# Changes to a nanobody facing a cyclophilin-like domain protein

The target is a cyclophilin-like domain-containing protein from Flavobacteriales.

Target sequence: MKKILYTLLIFASATVFGQKSNTVKFAVANNAIGTVNMFEANKQFIQSMHVYKSAATLPQDLKKFSDISDRGLAEIKFKKDFGTLDFLSAGSLNEQYKLPKDQPVMVEGYEIPSDTNIFAEMIKTAEVKDVNGKKMLFISAK

Starting design, a nanobody numbered sequentially along its chain: DVQLVESGGGLVQPGGSLRLSCAASESIRRLSMLAWYRQGPGEQRELVAVIIGNVIIFYADSVKGRFTISRDNAKNMVYLLMSNLRPEDTAVYYCNRYNRGPWGQGTQVTVSS

In silico complex, binder last:
């Protein structure tokens, strides 16, 4: 019921952000992931947002984001004349840290596949940690 | 599209320093990935330094410890401070968004005795 109301009211984006940012952690736009807080900071560029409350409710084209959707997932569309925010693949980040390109990256405690695009503005810290003898990249959005 | 215009190149002796500047046509506050590249005579363009967000900075091994990338969002500027310059640093230097085109005219740096 609230999901339908948000869809119908999504063009009043300030109200939608205020209600949804307390529970949903991640959002996706242009096949790249960011935090809802990052998109809230850029809400003037957002045309619409649709919130899926769980991984089970994701449409087929978003099911690849199931592993980050335990608290739901917001689907964002930017305004037509804005384009997009900068993003890069998790594998590109691995390469910059001289780590194997194909291994996952940890983002806010979630394991992210190397071919997943991540909005650069989401990244507040990045650290290589040793996990059971394997060096891995850990990213925080806080 | 954002225009990025390079300046500050010139002729310098080995061991010298230069500060390159990159002026943006619009606010860089939302440009989260900015980089310097260079192209030497007969060479392909190569990444020199990149700043991702405000906290992630990478350098090519050949310039690490000698070059410093920085950004000033209030002035819409990106900088490359180059120190202990060597003849092999001779190139046209370009500022751009990371992995984006098109390219500006660049600024020539020549390191020669």
């Amino acid at each position: 019921m609230k999901k339908i109301l948000y869809t119908l009211l999504i063009f009043a984006s300030a109200t939608v952000f205020g209600q949804k940012s307390n529970t949903v952690k991640f959002a996706v736009a242009n096949n790249a992931i960011g935090t809802v807080n990052m998109f809230e900071a850029n809400k003037q560029f957002i045309q619409s947002m649709h919130v899926y409350k769980s991984a089970a409710t994701l449409p087929q084209d978003l099911k690849k984001f199931s592993d980050i959707s335990d608290r739901g997932l917001a689907e964002i569309k930017f305004k037509k004349d804005f384009g997009t925010l900068d993003f890069l693949s998790a594998g590109s980040l691995n390469e910059q840290y001289k780590l194997p390109k194909d291994q996952p990256v940890m983002v806010e405690g979630y394991e992210i596949p190397s071919d997943t695009n991540i909005f650069a503005e989401m990244i507040k810290t990045a650290e290589v940690k040793d996990v059971n003898g394997k060096k891995m990249l850990f990213i925080s959005a806080k | 599209d954002v225009q990025l215009v390079e300046s500050g190149g010139g002729l310098v002796q080995p061991g010298g320093s230069l500060r390159l500047s990159c002026a943006a046509s619009e606010s860089i506050r939302r440009l989260s990935m900015l980089a310097w590249y260079r192209q030497g005579p007969g060479e392909q363009r190569e990444l020199v330094a990149v700043i991702i967000g405000n906290v992630i900075i990478f350098y090519a091994d050949s310039v690490k410890g000698r070059f410093t990338i920085s950004r000033d969002n209030a002035k819409n500027m990106v900088y490359l401070l180059m120190s202990n310059l060597r003849p092999e640093d001779t190139a046209v230097y370009y500022c751009n968004r990371y992995n984006r085109g098109p390219w500006g005219q660049g600024t020539q740096v020549t390191v020669s005795s």

Structures and binding outcomes alike come from a prediction model; none was measured in a laboratory.

## R97D

How would R97D, a change in the binder's CDR3 loop, alter the starting design's engagement with the target?

Result: It is predicted to weaken engagement, plainly. In the starting design, the binder's R97 forms a salt bridge with the target's D86. With D97 in its place, the model finds no placement it can trust, so no new contact can be read with confidence. The likely reason is charge: an acidic side chain facing an acidic target residue repels where arginine attracted. The change is dropped, and the starting design remains the running best.

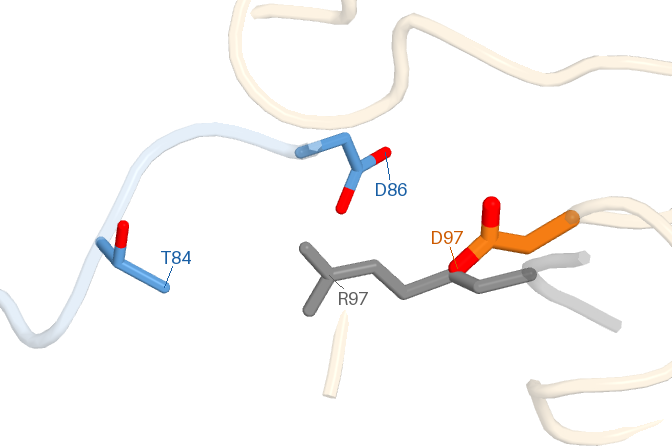
Close-up of R97D, with the old side chain in gray, the new one in orange and the target's T84 and D86 in blue. Each close-up shows one of several predicted models, with close polar atoms joined by dashes; the text counts only contacts that most of the models share.

## S32N

I would like to ask, if you don't mind, whether S32N, in the binder's CDR1 loop, is bad news for binding.

Result: No, the prediction calls it good news, a plain improvement. S32 uses its backbone to hydrogen-bond the target's D86 and rests against the target's A120. N32 keeps both contacts and also reaches the target's E121. Asparagine is larger than serine and still polar, so the extra reach probably helps at this mixed spot, where a small apolar residue sits beside an acidic one. S32N is carried forward.

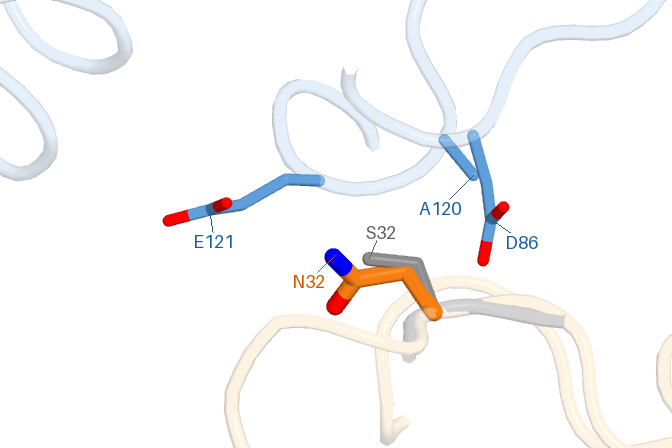
Close-up of S32N with the target's D86, A120 and E121.

## N32K

I need a binder at least as good as the running best, which now carries N32. Does the N32K variant clear that bar?

Result: No, it is predicted to fall far short. N32 contacts the target's A120 and E121 while its backbone hydrogen-bonds D86. Once lysine takes over, the model no longer settles on a reliable placement. The acidic E121 might seem to invite a positive charge, but the prediction gives no support for that here. One plausible reason is that a long, charged side chain fits poorly beside the small, apolar A120. N32 stays.

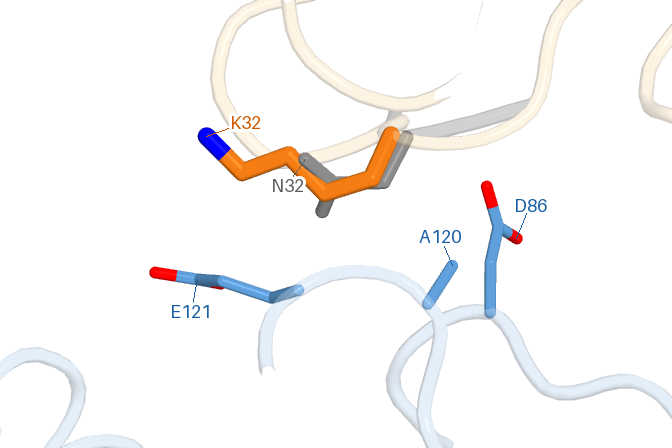
Close-up of N32K with the target's D86, A120 and E121.

## F58N

How would F58N, in the binder's CDR2 region, change the interaction with the target?

Result: It is expected to strengthen it, plainly. F58 lies against the target's Q96 and Y97. N58 gives up that packing and instead hydrogen-bonds Q96 twice over, once to its side chain and once to its backbone. Nearby, the binder's I52 and I56 also come into contact with Q96. Q96 is polar, so a side chain that can hydrogen-bond probably suits it better than a purely hydrophobic ring. F58N joins S32N in the running best.

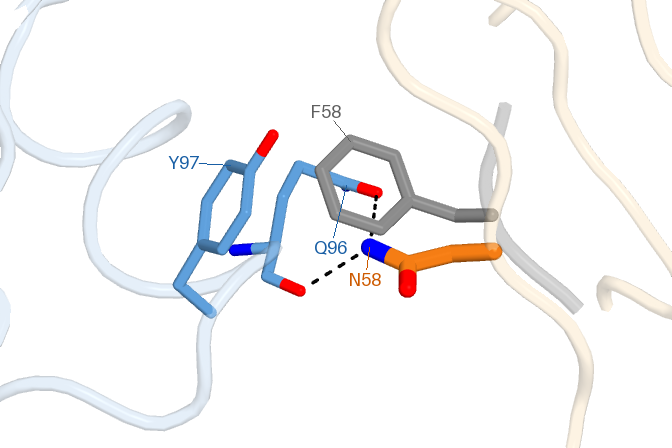
Close-up of F58N with the target's Q96 and Y97.

## V50N

Could you possibly give me your verdict on V50N, in the binder's CDR2 region: a help, a hindrance, or neither for binding the target?

Result: Neither, really; the predicted binding is about the same. V50 only grazes the target's Q96, whereas N50 hydrogen-bonds it. Elsewhere the binder's R30 touches the target's E121, and R100 hydrogen-bonds the backbone of F87. These additions look favorable, yet they bring no predicted gain. Perhaps another polar partner adds little because N58 already engages Q96. V50 is kept.

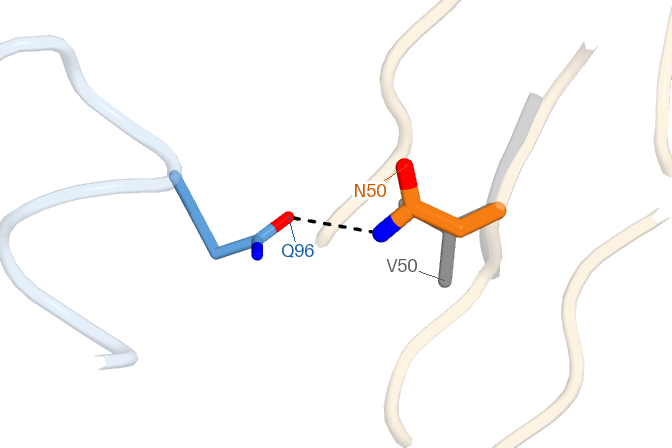
Close-up of V50N with the target's Q96.

## L31R

How would L31R, in CDR1, change the binder's engagement with the target?

Result: It is predicted to leave engagement about unchanged. L31 has only slight contact with the target's D86. R31 makes a salt bridge with D86 and a hydrogen bond to the backbone of T84, while the neighboring R30 picks up contacts with the target's N42 and L85. On paper that is a richer interface. However, the binder's R97 can already satisfy the charge on D86, so a second arginine may be largely redundant. The running best keeps L31.

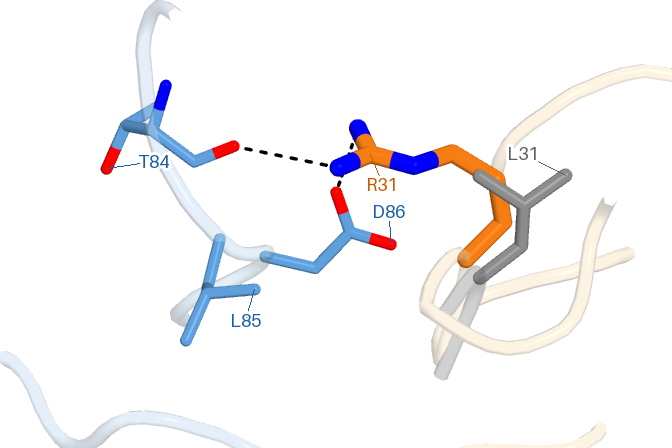
Close-up of L31R with the target's T84, L85 and D86.

## M33I

I would like to ask, if you don't mind, whether M33I, also in CDR1, is bad news for the binding of the binder.

Result: No, neither good nor bad, according to the prediction. M33 rests against the target's D86, F87, L88 and A120, and its backbone hydrogen-bonds D86. I33 reproduces every one of these contacts. Both side chains are hydrophobic and of similar size, which probably explains why the exchange matters so little. M33 stays.

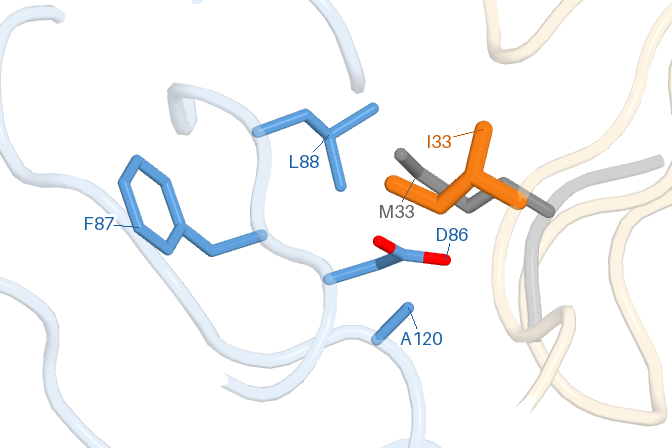
Close-up of M33I with the target's D86, F87, L88 and A120.

## N58D

I need a binder at least as good as the running best. Does the N58D variant clear that bar?

Result: No, it is predicted to fall far short. N58 holds the target's Q96 through hydrogen bonds to both its side chain and its backbone. D58 loses both and is left with only slight contact, and the binder's I56 also parts from Q96. New contacts in CDR1, a salt bridge from R29 to the target's E121 and a hydrogen bond from R30 to the backbone of F82, do not make up for it. Asparagine and aspartate are close in size, so the added negative charge is the likely culprit. N58 remains.

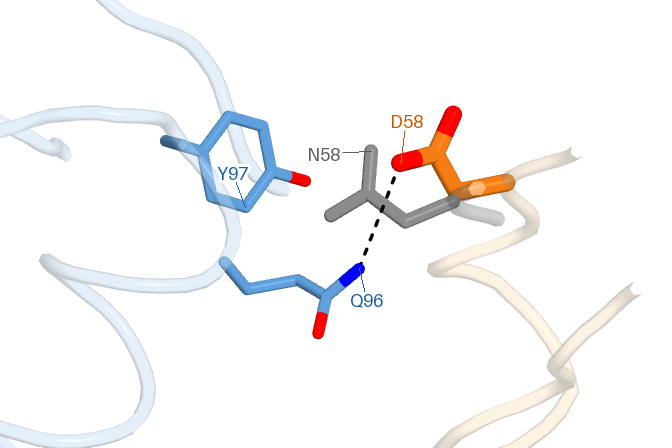
Close-up of N58D with the target's Q96 and Y97.

## I56V

How would I56V, in CDR2, change the interaction with the target?

Result: It likely wouldn't change it; predicted binding is about the same. I56 packs against the target's Q96, Y97, I123 and A126. V56 keeps Q96 and Y97 but lets go of I123 and A126, though the binder's V55 now touches A126. Valine is a slightly smaller version of the same kind of side chain, so a modest trade of contacts with little overall effect is reasonable. I56 is retained.

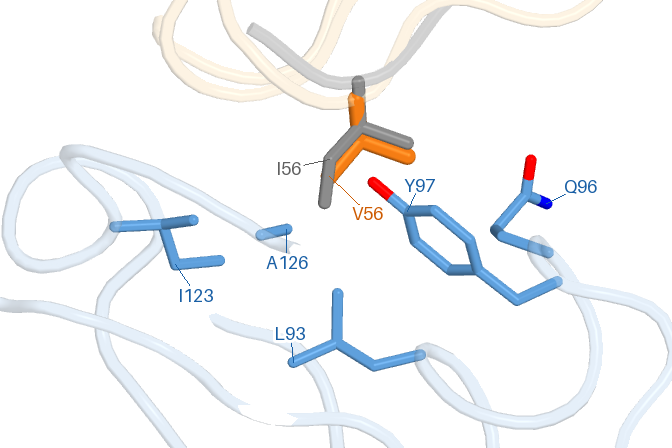
Close-up of I56V with the target's L93, Q96, Y97, I123 and A126.

## L31H

Could you possibly give me your verdict on L31H: a help, a hindrance, or neither for binding the target?

Result: Neither, really, as far as the model can tell. L31 has slight contact with the target's D86, and H31 has no more than that. Histidine is more polar than leucine, but it does not engage the target more firmly here. A side chain with so little contact probably has little influence on binding, whichever of the two it is. L31 stays in the running best.

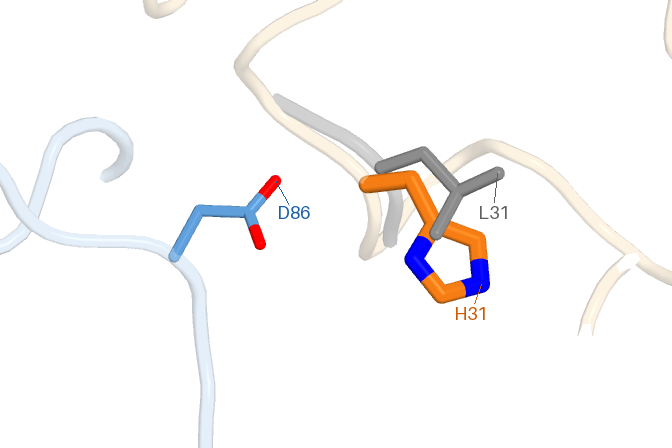
Close-up of L31H with the target's D86.

## M33N

How would M33N change the binder's engagement with the target?

Result: It is predicted to leave engagement about unchanged, even though the contacts shift considerably. N33 still touches the target's D86 and L88, loses A120, and hydrogen-bonds the backbone of F87. The backbone hydrogen bond from N32 to D86 disappears, as does the contact between I52 and Q96. In return, S27 forms a backbone hydrogen bond with the target's T84, and R29 reaches F45 and F82. The new polar and packing contacts may roughly offset the losses. M33 is kept.

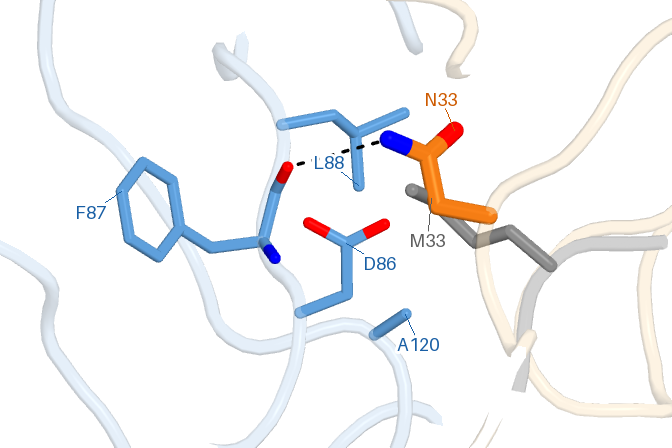
Close-up of M33N with the target's D86, F87, L88 and A120.

## M33L/N54Q

I would like to ask, if you don't mind, whether M33L/N54Q, one change in CDR1 and one in CDR2 made together, is bad news for binding.

Result: No, it's good news: a plain predicted improvement. The contacts do not readily explain it. L33 repeats all of M33's contacts with the target's D86, F87, L88 and A120, and position 54 has no steady contact before or after. Around them, I56 gains the target's T125 but leaves Q96, and I52 leaves both L88 and Q96. Since the two changes arrive together, neither can be given the credit. Both are carried forward.

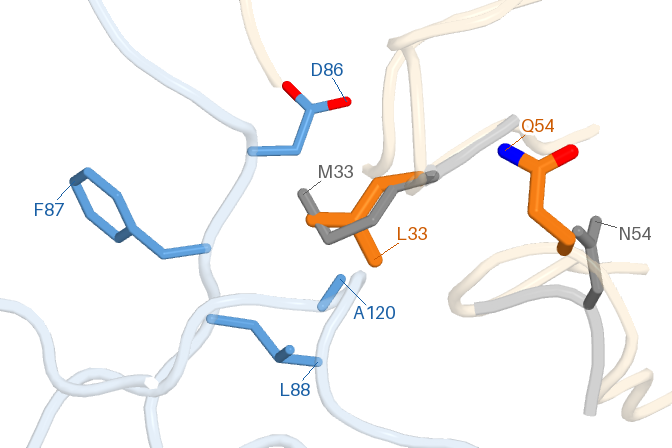
Close-up of M33L/N54Q with the target's D86, F87, L88 and A120.

## I56V, now beside L33 and Q54

I need a binder at least as good as the running best. Does the I56V variant clear that bar in this new setting?

Result: Yes, and it is predicted to surpass it plainly. In the current running best, I56 touches the target's K124 and T125. V56 keeps both and adds I123. The binder's I52 also meets I123, and N58 regains its hydrogen bond to the backbone of Q96. The smaller valine may let this part of the loop sit better against the target. The same change was neutral in the earlier background, so its value seems to depend on its surroundings. V56 is adopted.

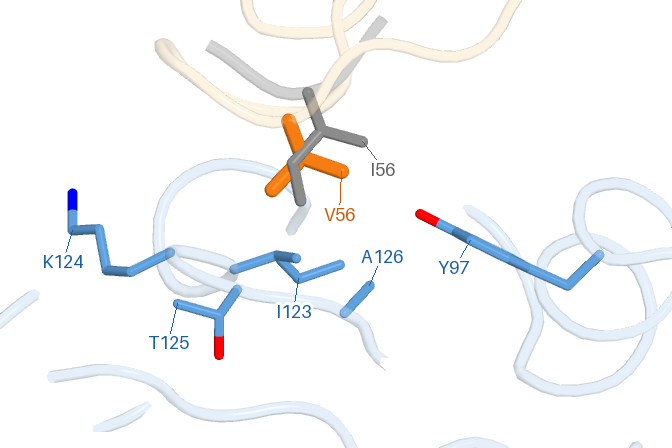
Close-up of I56V with the target's Y97, I123, K124, T125 and A126.

## N32Y

How would N32Y change the interaction with the target?

Result: It would plainly weaken it, by the model's estimate. The trouble does not show at position 32 itself: Y32 keeps the backbone hydrogen bond to the target's D86 and still touches A120 and E121. The losses are in CDR2, where I52 and V56 leave I123 and V55 leaves K124. Q54 gains hydrogen bonds with E121 and I123, and I52 gains L88, without rescuing the result. Tyrosine's bulk may disturb how the neighboring loop settles. N32 stays.

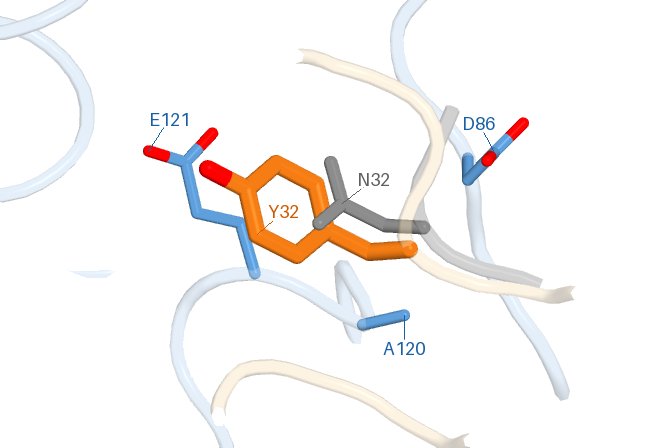
Close-up of N32Y with the target's D86, A120 and E121.

## R30G

Could you possibly give me your verdict on R30G, in CDR1: a help, a hindrance, or neither for binding the target?

Result: A hindrance, and a large one in the prediction. R30 packs against the target's F45. G30 has only faint contact with L85 and D86, and CDR2 suffers too: I52 loses I123 and V56 loses K124. Glycine has no side chain with which to cover an aromatic residue like F45, which probably accounts for much of the damage. R30 is retained.

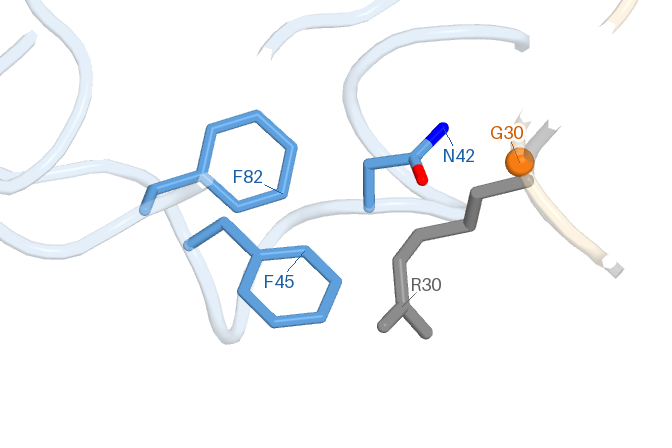
Close-up of R30G with the target's N42, F45 and F82.

## N32Y/Y98L

How would N32Y/Y98L, pairing a CDR1 change with one in CDR3, alter the binder's engagement with the target?

Result: It is predicted to weaken engagement, plainly. Y32 again keeps N32's direct contacts, while I52 and V56 lose the target's I123 and V55 loses K124. At position 98, tyrosine's hydrogen bond to Q96 gives way to slight contact from leucine, which cannot hydrogen-bond through its side chain. N32Y was already predicted to be worse alone, so the harm cannot be pinned on Y98L. Neither change is kept.

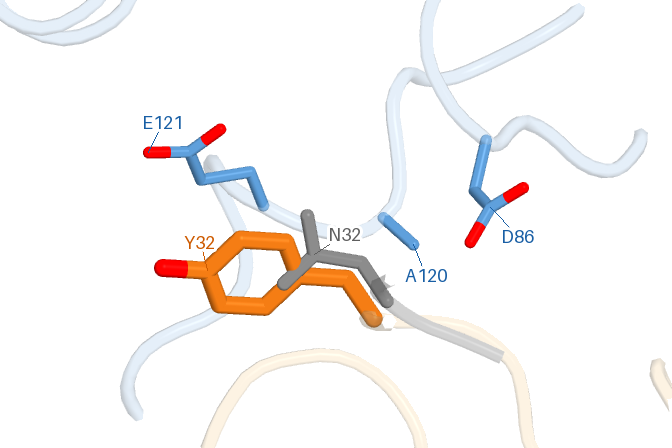
Close-up of the N32Y change within N32Y/Y98L, with the target's D86, A120 and E121.

## Y98G

I would like to ask, if you don't mind, whether Y98G is bad news for the binding of the binder.

Result: Yes, it's bad news, with a large predicted loss. Y98 hydrogen-bonds the target's Q96; G98 has no steady contact at all. The effects spread: L33 loses F87, I52 loses L93, and N58 loses its hydrogen bond to the backbone of Q96. New contacts from I52 to A120 and from N58 to Y97 do not compensate. Removing the whole side chain probably leaves this part of the interface without support. Y98 stays.

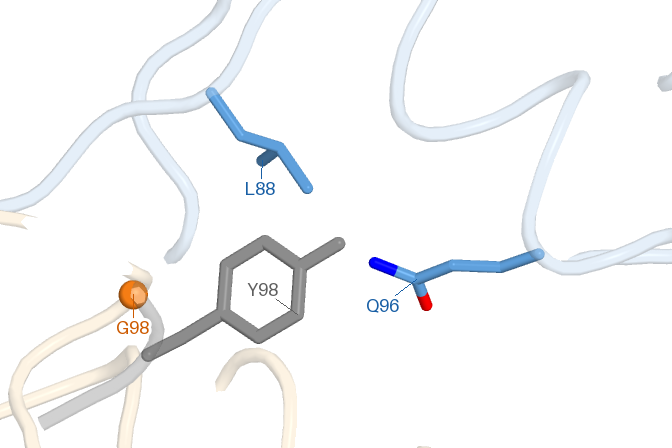
Close-up of Y98G with the target's L88 and Q96.

## R30V/N32R

I need a binder at least as good as the running best. Does the R30V/N32R variant, with two changes in CDR1, clear that bar?

Result: No, it is predicted to fall far short. V30 still packs against the target's F45, and R32 even forms a salt bridge with E121. Yet R32 loses A120, the whole binder shifts on the target, and both I52 and V56 lose I123. The new salt bridge may come at the cost of a good overall fit. The two changes were made together, so the loss cannot be assigned to either. The running best stands.

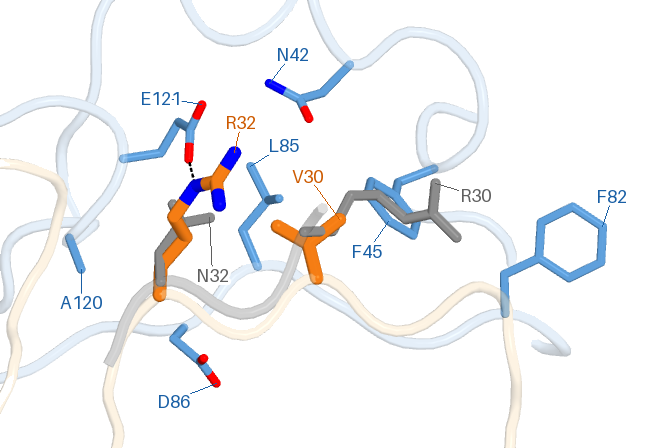
Close-up of R30V/N32R with the target's N42, F45, F82, L85, D86, A120 and E121.

## The overall best

The best design carries S32N, M33L, N54Q, I56V and F58N, and is predicted to bind far better than the starting design.

Final design: DVQLVESGGGLVQPGGSLRLSCAASESIRRLNLLAWYRQGPGEQRELVAVIIGQVVINYADSVKGRFTISRDNAKNMVYLLMSNLRPEDTAVYYCNRYNRGPWGQGTQVTVSS

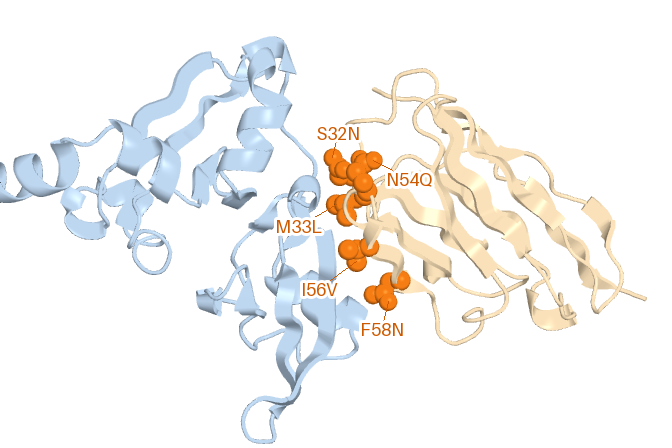
The whole final complex, with the target in pale blue, the binder in pale orange and the side chains that differ from the start as orange spheres.

## What this target wants from a binder

The predictions favor a binder that meets the target's D86 with a positive charge. R97 does this, and an acid there is harmful. A second arginine at position 31 adds nothing noticeable.

Near the target's A120 and E121, asparagine at position 32 is the best choice tried. Lysine and tyrosine are both worse, and arginine fails in the one pair that includes it. The acidic E121 is therefore not, by itself, a reason to place a positive charge there.

The target's Q96 favors neutral, hydrogen-bonding partners. Asparagine at position 58 is predicted to beat phenylalanine, and aspartate there is to be avoided. Y98 also bonds Q96, and glycine in its place is costly; leucine was tried only alongside a harmful change, so its own effect is unclear.

The target's F45 is covered by R30, and glycine there is a large loss. Valine remains unresolved, having been tried only together with N32R.

Around the target's F87, L88 and A120, position 33 is tolerant: methionine, isoleucine and asparagine perform about equally. Leucine belongs to the best design, but its benefit cannot be separated from that of Q54.

Against the target's I123, K124 and T125, the final design uses small to medium hydrophobic side chains at positions 52, 55 and 56. Valine at 56 helps in the later background but not the earlier one, so such changes deserve a second look once neighbors change.

Finally, an added contact is no guarantee of a gain. V50N and L31R both add bonds without predicted benefit, while N32Y keeps its own contacts and still does worse. The predictions favor changes that leave the rest of the interface settled.